User: The target is E9imm peptide, from Actinomycetes: MAMARETAVAMVQRIMDSVHADDAEFARATEALDLALGCPNGYVSGLIFWPEGPEPTAEEVVDKALEYRPFAL

The starting design is a 90-residue minibinder: SALRKLRDRAQTELAKPTVRKLVSKWVKRKLKEGKMDVDKPSGEDRKEMREIVKKYGDKKGVSLEVKKALAKDAHLVVIQELKKAKAAAQ

Predicted complex (target, then binder):
């Protein structure tokens, strides 16, 4: 079963809120998001830390990640 | 290409120490001035951090992919500095 949108939003919000205990936990969270949302490694963290416009909400990050197309990058 | 990815990785590793130092100094300054929440950095803090990375990356002429990687690494520096500040307050 694919990851629920609400779960992905919560995971992005945790990244934005800097709640991870260490580098390994942070790295696993970003990798899990990329995998679950069908994105290449590093794609979701790029949306969070290098957005194309104003600071996004966690919902906007997930919605953008779900629009990913392999040849659009 | 594979060559571009190898170059980007090398440039990222080369730039990391300077970016980490700049971001660390910035976090410490914000905390000293009472302008950053030790428990939850704001969206404005992320924007400021990104501007540090952008300014240095543009100065070095690195690609967008390198700047993105440096911004992710800079976020780890923020987490680490906030953790140190919490521990020091105990």
């Amino acid at each position: 079963m694919a990851m629920a949108r609400e779960t992905a939003v919560a995971m992005v919000q945790r990244i934005m809120d800097s709640v991870h205990a260490d580098d390994a936990e942070f790295a696993r969270a970003t990798e899990a998001l990329d995998l679950a949302l069908g994105c290449p490694n590093g794609y979701v963290s790029g949306l969070i830390f290098w957005p194309e416009g104003p600071e996004p909400t966690a919902e906007e990050v997930v919605d953008k990640a779900l629009e990913y197309r392999p040849f659009a990058l | 290409s594979a060559l571009r990815k190898l170059r980007d990785r090398a440039q990222t590793e080369l730039a990391k120490p300077t970016v980490r130092k700049l971001v660390s100094k910035w976090v410490k300054r914000k905390l000293k001035e009472g302008k950053m929440d030790v428990d939850k950095p704001s969206g404005e803090d992320r924007k400021e951090m990104r501007e540090i990375v952008k300014k240095y990356g543009d100065k070095k002429g690195v690609s967008l992919e390198v700047k993105k990687a440096l911004a992710k690494d800079a976020h780890l520096v923020v987490i680490q500095e906030l953790k140190k500040a919490k521990a020091a307050a105990q």

Where do they meet?

Reply: All structures and outcomes here are computed from modelled interfaces rather than measured. The binder's helices 2 and 3 surround target Trp50, and helix 3 continues across target Phe49 and Phe26 toward Ser18 and Asp23. Binder Arg46 and Arg50 form salt bridges with target Glu55, while binder Lys40, in a loop, pairs with target Asp17.

User: What does K67W do?

Reply: It ranks worse than the start, which remains the running best. Binder Lys67, in helix 3, lies against target Trp50. A rigid indole may fit there less easily than a flexible lysine, but the model cannot place this candidate reliably.

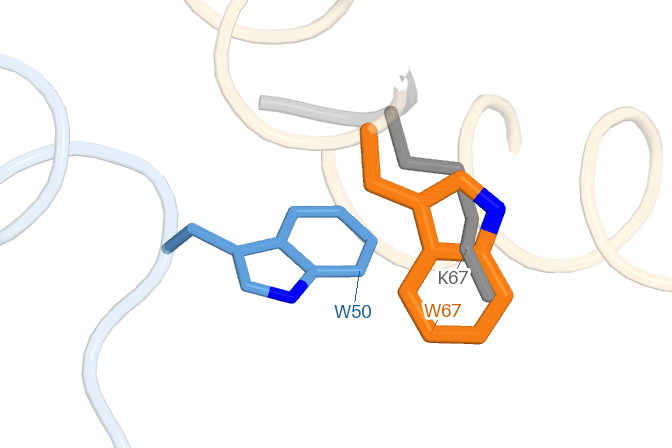
K67W beside target Trp50, with the old side chain gray, the new one orange and the target blue. Here and below, any dashes link polar atoms that lie close in one sampled model; the text goes by what most predictions agree on, which may be fewer bonds.

User: How about K47A+K68Q+I79R?

Reply: This is computed to be unfavorable. Binder Lys47 only grazes target Glu55, whereas Lys68 rests on target Trp50 and Ile79 on target Ser18. Disturbing either packing contact could be costly, though the new arrangement is uncertain and no substitution can be singled out.

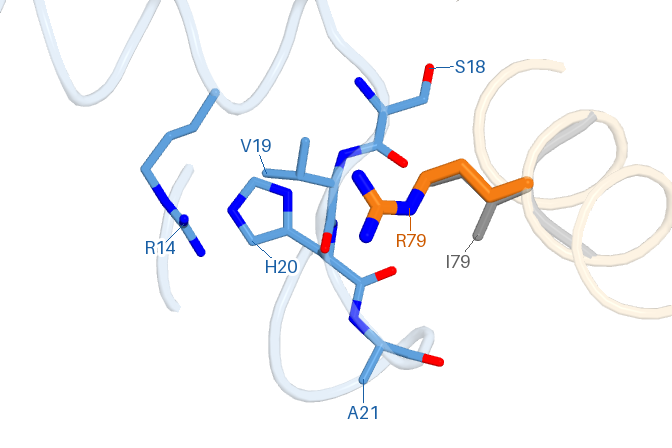
I79R laid onto the earlier pose, near target Ser18, Val19 and His20.

User: And K54F+K72L+L76I?

Reply: It ranks far worse, with no dependable pose. In the running best, binder Lys54 touches target Trp50, Leu76 meets target Asp23 and Phe26, and Lys72 lies across target Phe26 while hydrogen bonding to Thr30. Leucine cannot supply that bond, which may be part of the cost.

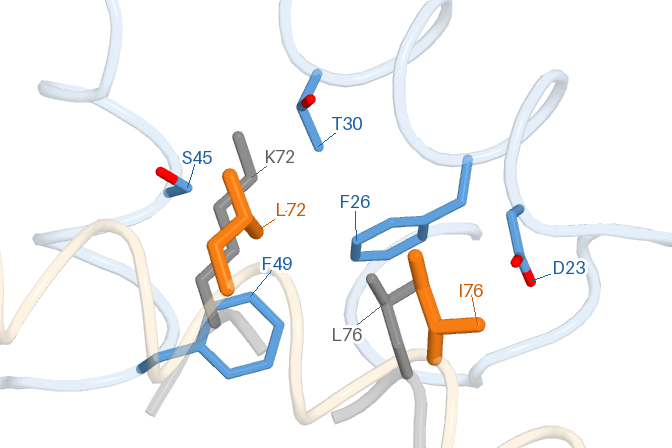
K72L+L76I with target Asp23, Phe26 and Thr30.

User: What happens with K40N+V53F+K67R?

Reply: By the model, it is far less likely to bind. Asparagine lacks the charge for binder Lys40's salt bridge to target Asp17, and the other substitutions enlarge side chains already touching target Trp50. Crowding is plausible, but the candidate's placement is unresolved.

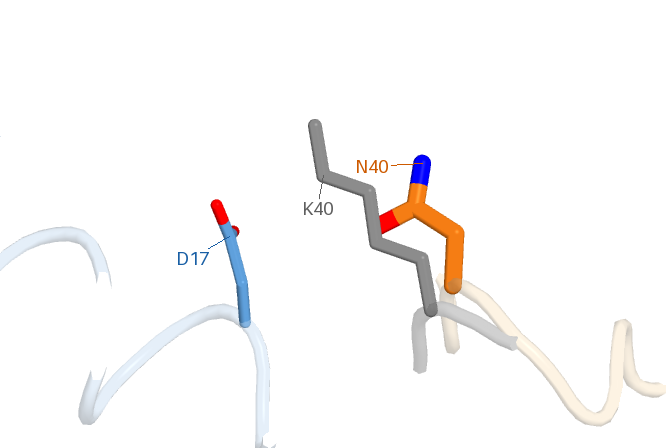
K40N superimposed on the earlier pose beside target Asp17.

User: How does P41I+A71S+H75Q compare?

Reply: It ranks about level, so the start stays. Binder Pro41 touches target Ser18, whereas Ile41 packs against target Asp17 and bonds to it backbone to backbone. Ser71 keeps alanine's contact with target Trp50 and adds a hydrogen bond to the backbone of target Phe49. Gln75, like histidine, bonds to the backbone of target Ile15, and also bonds to Ser18. Extra hydrogen bonds may bring little because polar groups must shed water to form them.

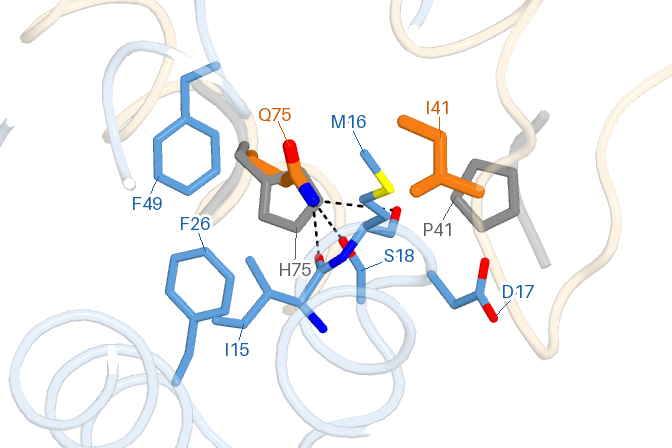
P41I+H75Q among target Ile15, Asp17, Ser18 and Phe49.

User: What about L76F?

Reply: It ranks better and becomes the running best. In helix 3, binder Phe76 keeps leucine's contacts with target Asp23 and Phe26 and also reaches Asp22, so the flat ring probably covers this patch more fully. Elsewhere, binder Arg20 gains a salt bridge to target Asp23, while the binder's loop loses some packing and Arg46 loses its bond to the backbone of target Met16.

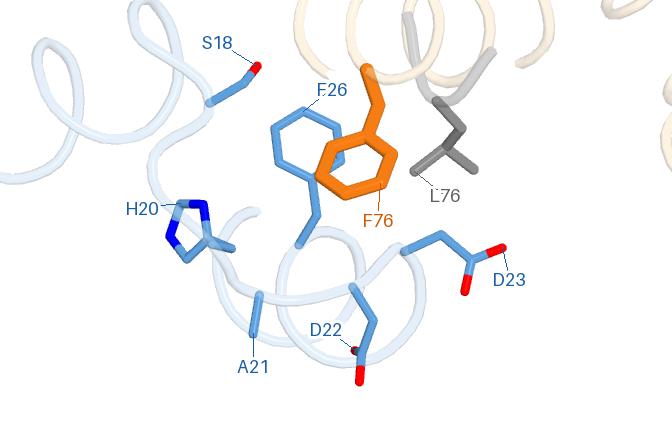
L76F with target Asp22, Asp23 and Phe26.

User: What comes of W26Y+K72M+H75K?

Reply: The combination is computed to be strongly unfavorable, and its geometry is unclear. Binder Trp26 has no steady target contact. Methionine cannot reproduce Lys72's hydrogen bond to target Thr30, and lysine may substitute poorly for His75, which now touches target Phe49 and bonds to target Ser18 and the Met16 backbone.

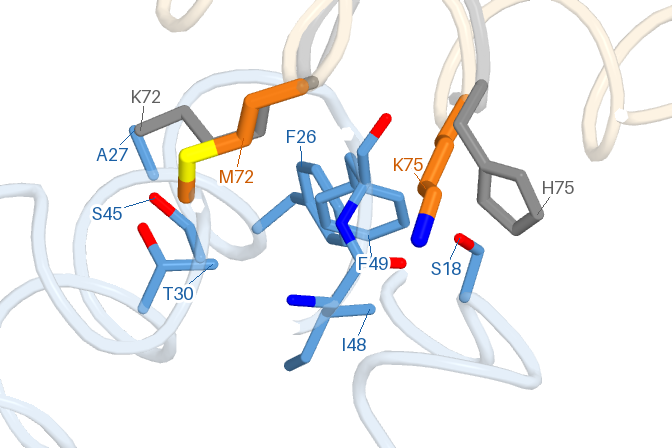
K72M+H75K overlaid on the earlier pose, with target Ser18, Phe26, Thr30 and Phe49.

User: And K72F+F76W+I79Y?

Reply: This candidate ranks far worse. Large rings replace the helix 3 side chains facing target Thr30, Phe26 and Ser18, and binder Lys72's hydrogen-bonding group disappears. That face may become too bulky, although there is no reliable structure to confirm it.

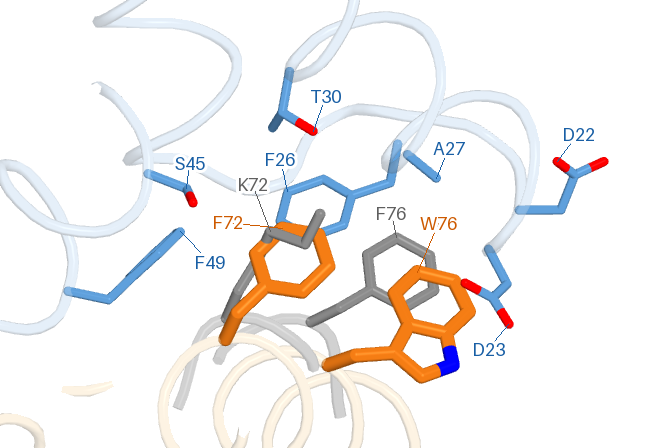
K72F+F76W near target Asp23, Phe26 and Thr30.

User: How does T12I+H75Y+V77S fare?

Reply: It is more likely to bind, by the model, and all three substitutions carry forward. Binder Tyr75 retains histidine's packing against target Phe49 and its bond to the Met16 backbone, but drops the bond to Ser18. Binder positions 12 and 77 make no lasting target contact before or after, so the contacts do not explain the gain.

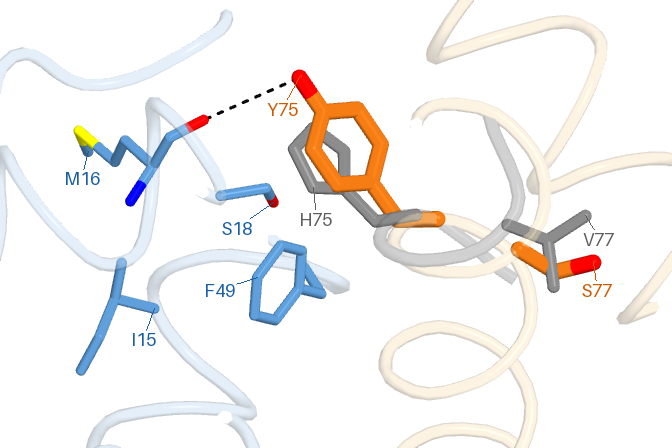
H75Y+V77S with target Met16, Ser18 and Phe49.

User: What does R50M+L64K+Y75G do?

Reply: It ranks far worse and cannot be placed with confidence. Methionine removes the charge that pairs binder Arg50 with target Glu55, and glycine removes the Tyr75 side chain that meets target Met16 and Phe49. Either loss could matter. L64K also puts a charge where leucine touches target Trp50.

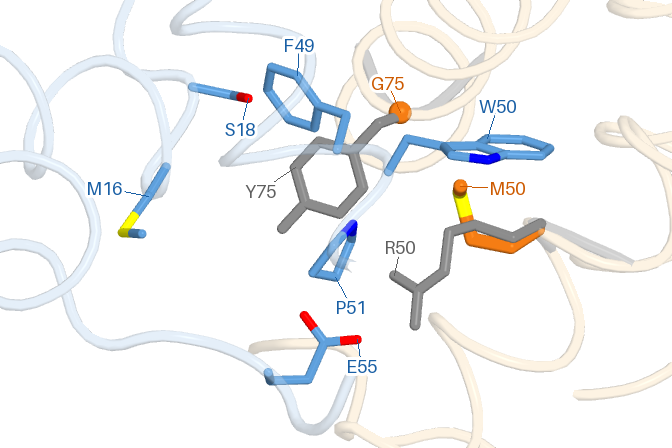
R50M+Y75G laid onto the earlier pose, with target Met16, Phe49, Trp50 and Glu55.

User: What about R46W+K67H+F76D?

Reply: The model makes it far less likely to bind. Binder Arg46 gives up the charge that pairs with target Glu55, and a shorter side chain replaces Lys67 beside target Trp50. F76D trades a ring for a carboxylate near target Asp22 and Asp23, which could repel it, though the actual contacts are uncertain.

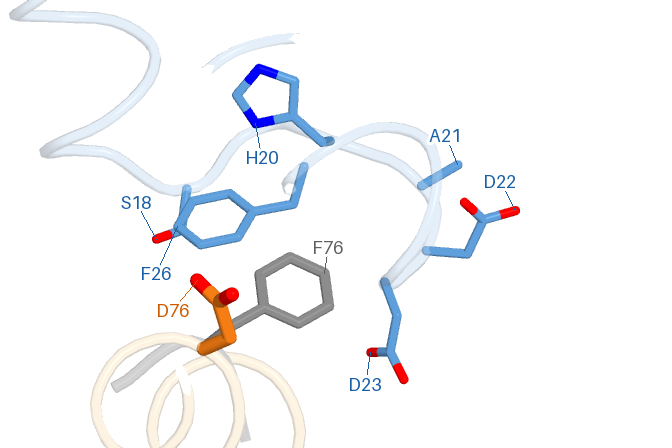
F76D superimposed on the earlier pose, near target Asp22, Asp23 and Phe26.

User: And L14R+W26Y?

Reply: This pair is computed to be favorable and joins the running best. Both positions lie in binder helix 1, without steady target contact in either version. Elsewhere, binder Arg46 exchanges its salt bridge with target Glu55 for packing against Met16 and Phe49, and binder Pro41 meets target Asp17. Binder Asp73 also no longer sits close to the like charge of target Asp23. The benefit may therefore be indirect.

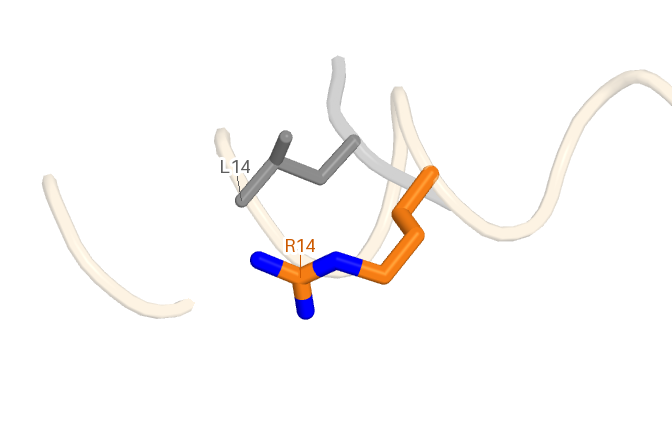
L14R, with no target residue close enough to be drawn.

User: How does D8E+A71V+L82H compare?

Reply: It ranks better, and all three are kept. Binder Val71 touches target Trp50 as alanine does, offering more nonpolar surface, while binder Val53 loses its contact with that ring. Binder positions 8 and 82 have no steady target contact either way. A snugger fit at 71 is plausible, but this candidate does not isolate it.

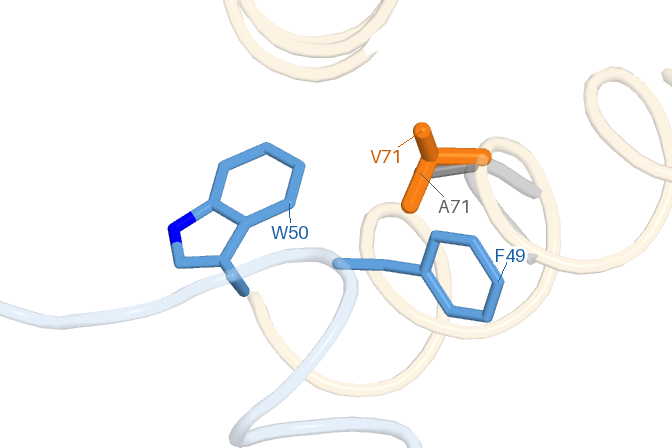
A71V beside target Phe49 and Trp50.

User: What happens with R20N+R46Y+R50K?

Reply: It is computed to be very unfavorable, with no trustworthy pose. Binder Arg20 only brushes target Asp23, but Arg46 lies against target Met16 and Phe49. Binder Arg50 covers target Trp50 and Pro51, bonds to the Phe49 backbone and pairs with Glu55. Lysine keeps the charge, yet may not span those partners as arginine's branched tip does.

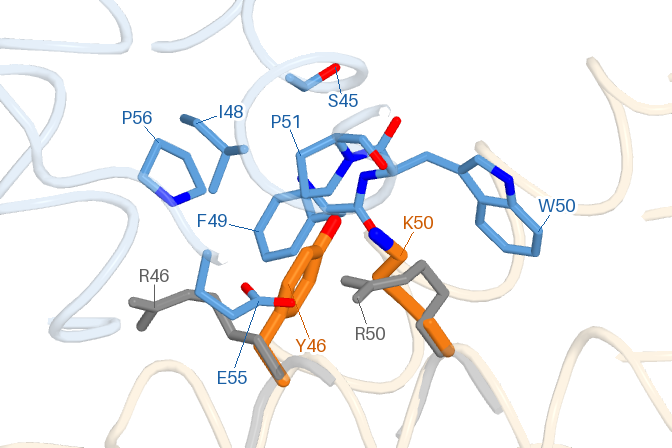
R46Y+R50K overlaid on the earlier pose, with target Phe49, Trp50, Pro51 and Glu55.

User: And R46V alone?

Reply: It ranks far worse, which isolates the importance of this helix 2 position. The new arrangement is unresolved, but short, branched valine probably cannot reach target Met16 and Phe49 as arginine does. It also removes a positive charge near an acidic surface and suits helices less well.

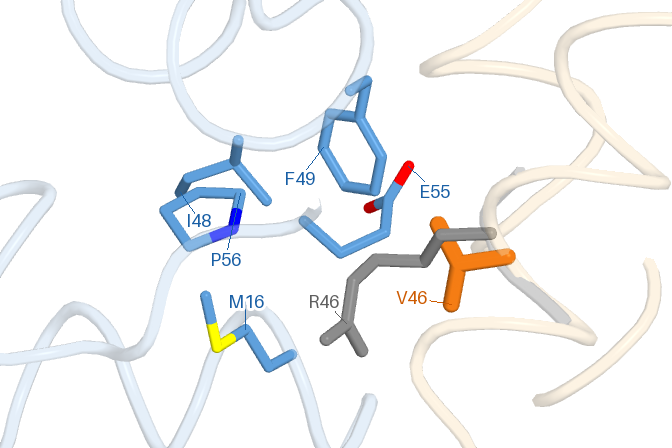
R46V laid onto the earlier pose, near target Met16, Phe49 and Glu55.

User: What does K40H+V71R+K84H do?

Reply: It is far less likely to bind, by the model. Binder Lys40 and Lys84 only skim target Asp17 and Ala21, respectively, whereas Val71 sits against target Trp50. A long, charged arginine may not fit there, though the other substitutions and an uncertain pose leave the cause open.

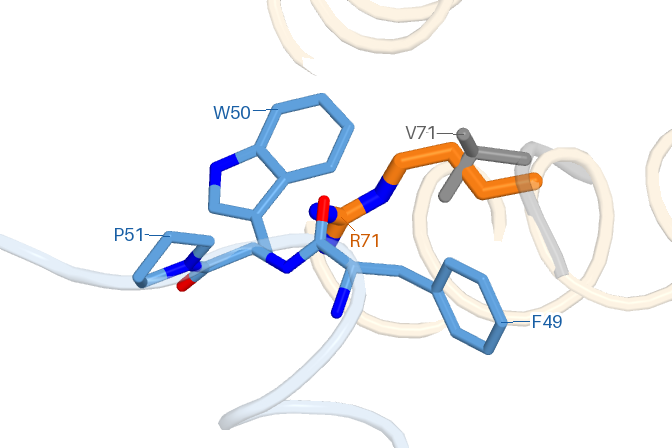
V71R superimposed on the earlier pose, with target Phe49, Trp50 and Pro51.

User: How about L64K alone?

Reply: It ranks about the same and is not kept. Binder Leu64, in helix 3, rests on target Trp50, while lysine hardly reaches it. That contact seems dispensable, which suggests that the large drop with R50M+L64K+Y75G comes from one or both of the other substitutions.

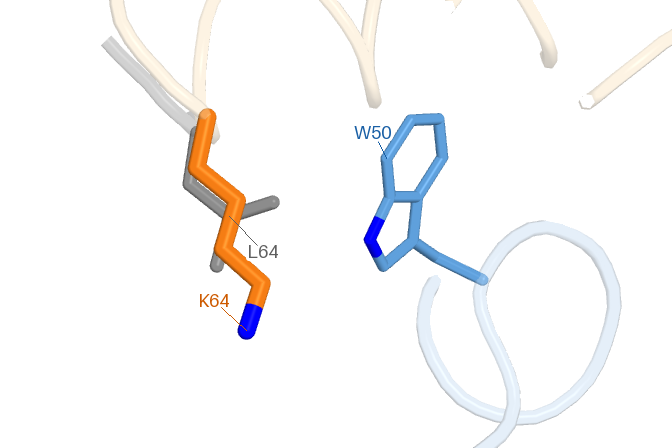
L64K beside target Trp50.

User: Which design is best overall?

Reply: The one carrying D8E+T12I+L14R+W26Y+A71V+H75Y+L76F+V77S+L82H ranks far better than the start and has a confidently predicted interface.

Its sequence is: SALRKLRERAQIERAKPTVRKLVSKYVKRKLKEGKMDVDKPSGEDRKEMREIVKKYGDKKGVSLEVKKALVKDAYFSVIQEHKKAKAAAQ

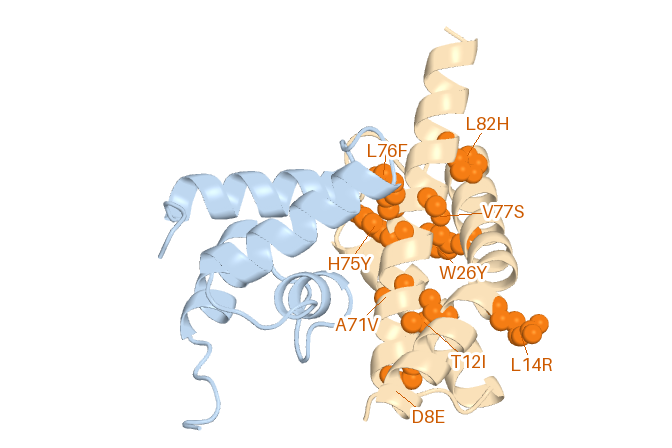
The whole final complex, with the target pale blue, the binder pale orange and side chains that differ from the start as orange spheres.

User: What does this target want from a binder?

Reply: The predictions favor packing around target Phe26, Phe49 and Trp50, supported by long, basic side chains. The clearest evidence is for binder Phe76 over leucine against target Phe26 and its neighbors, and for binder Arg46 over valine against target Met16 and Phe49.

Combined substitutions suggest keeping binder Arg50 to link target Trp50 and Glu55, and Lys72 to cross target Phe26 and bond to Thr30. Binder position 75 appears to suit tyrosine, histidine or glutamine, which can touch target Phe49 while bonding to the target backbone. Beside target Trp50, the predictions favor a compact residue such as valine at binder position 71 and lysine over tryptophan at 67, while 64 is more forgiving.

They disfavor candidates that load the contact face of helix 3 with several larger rings, or that carry aspartate at 76, arginine at 71, or glycine or lysine at 75, although each of those appears only alongside other substitutions.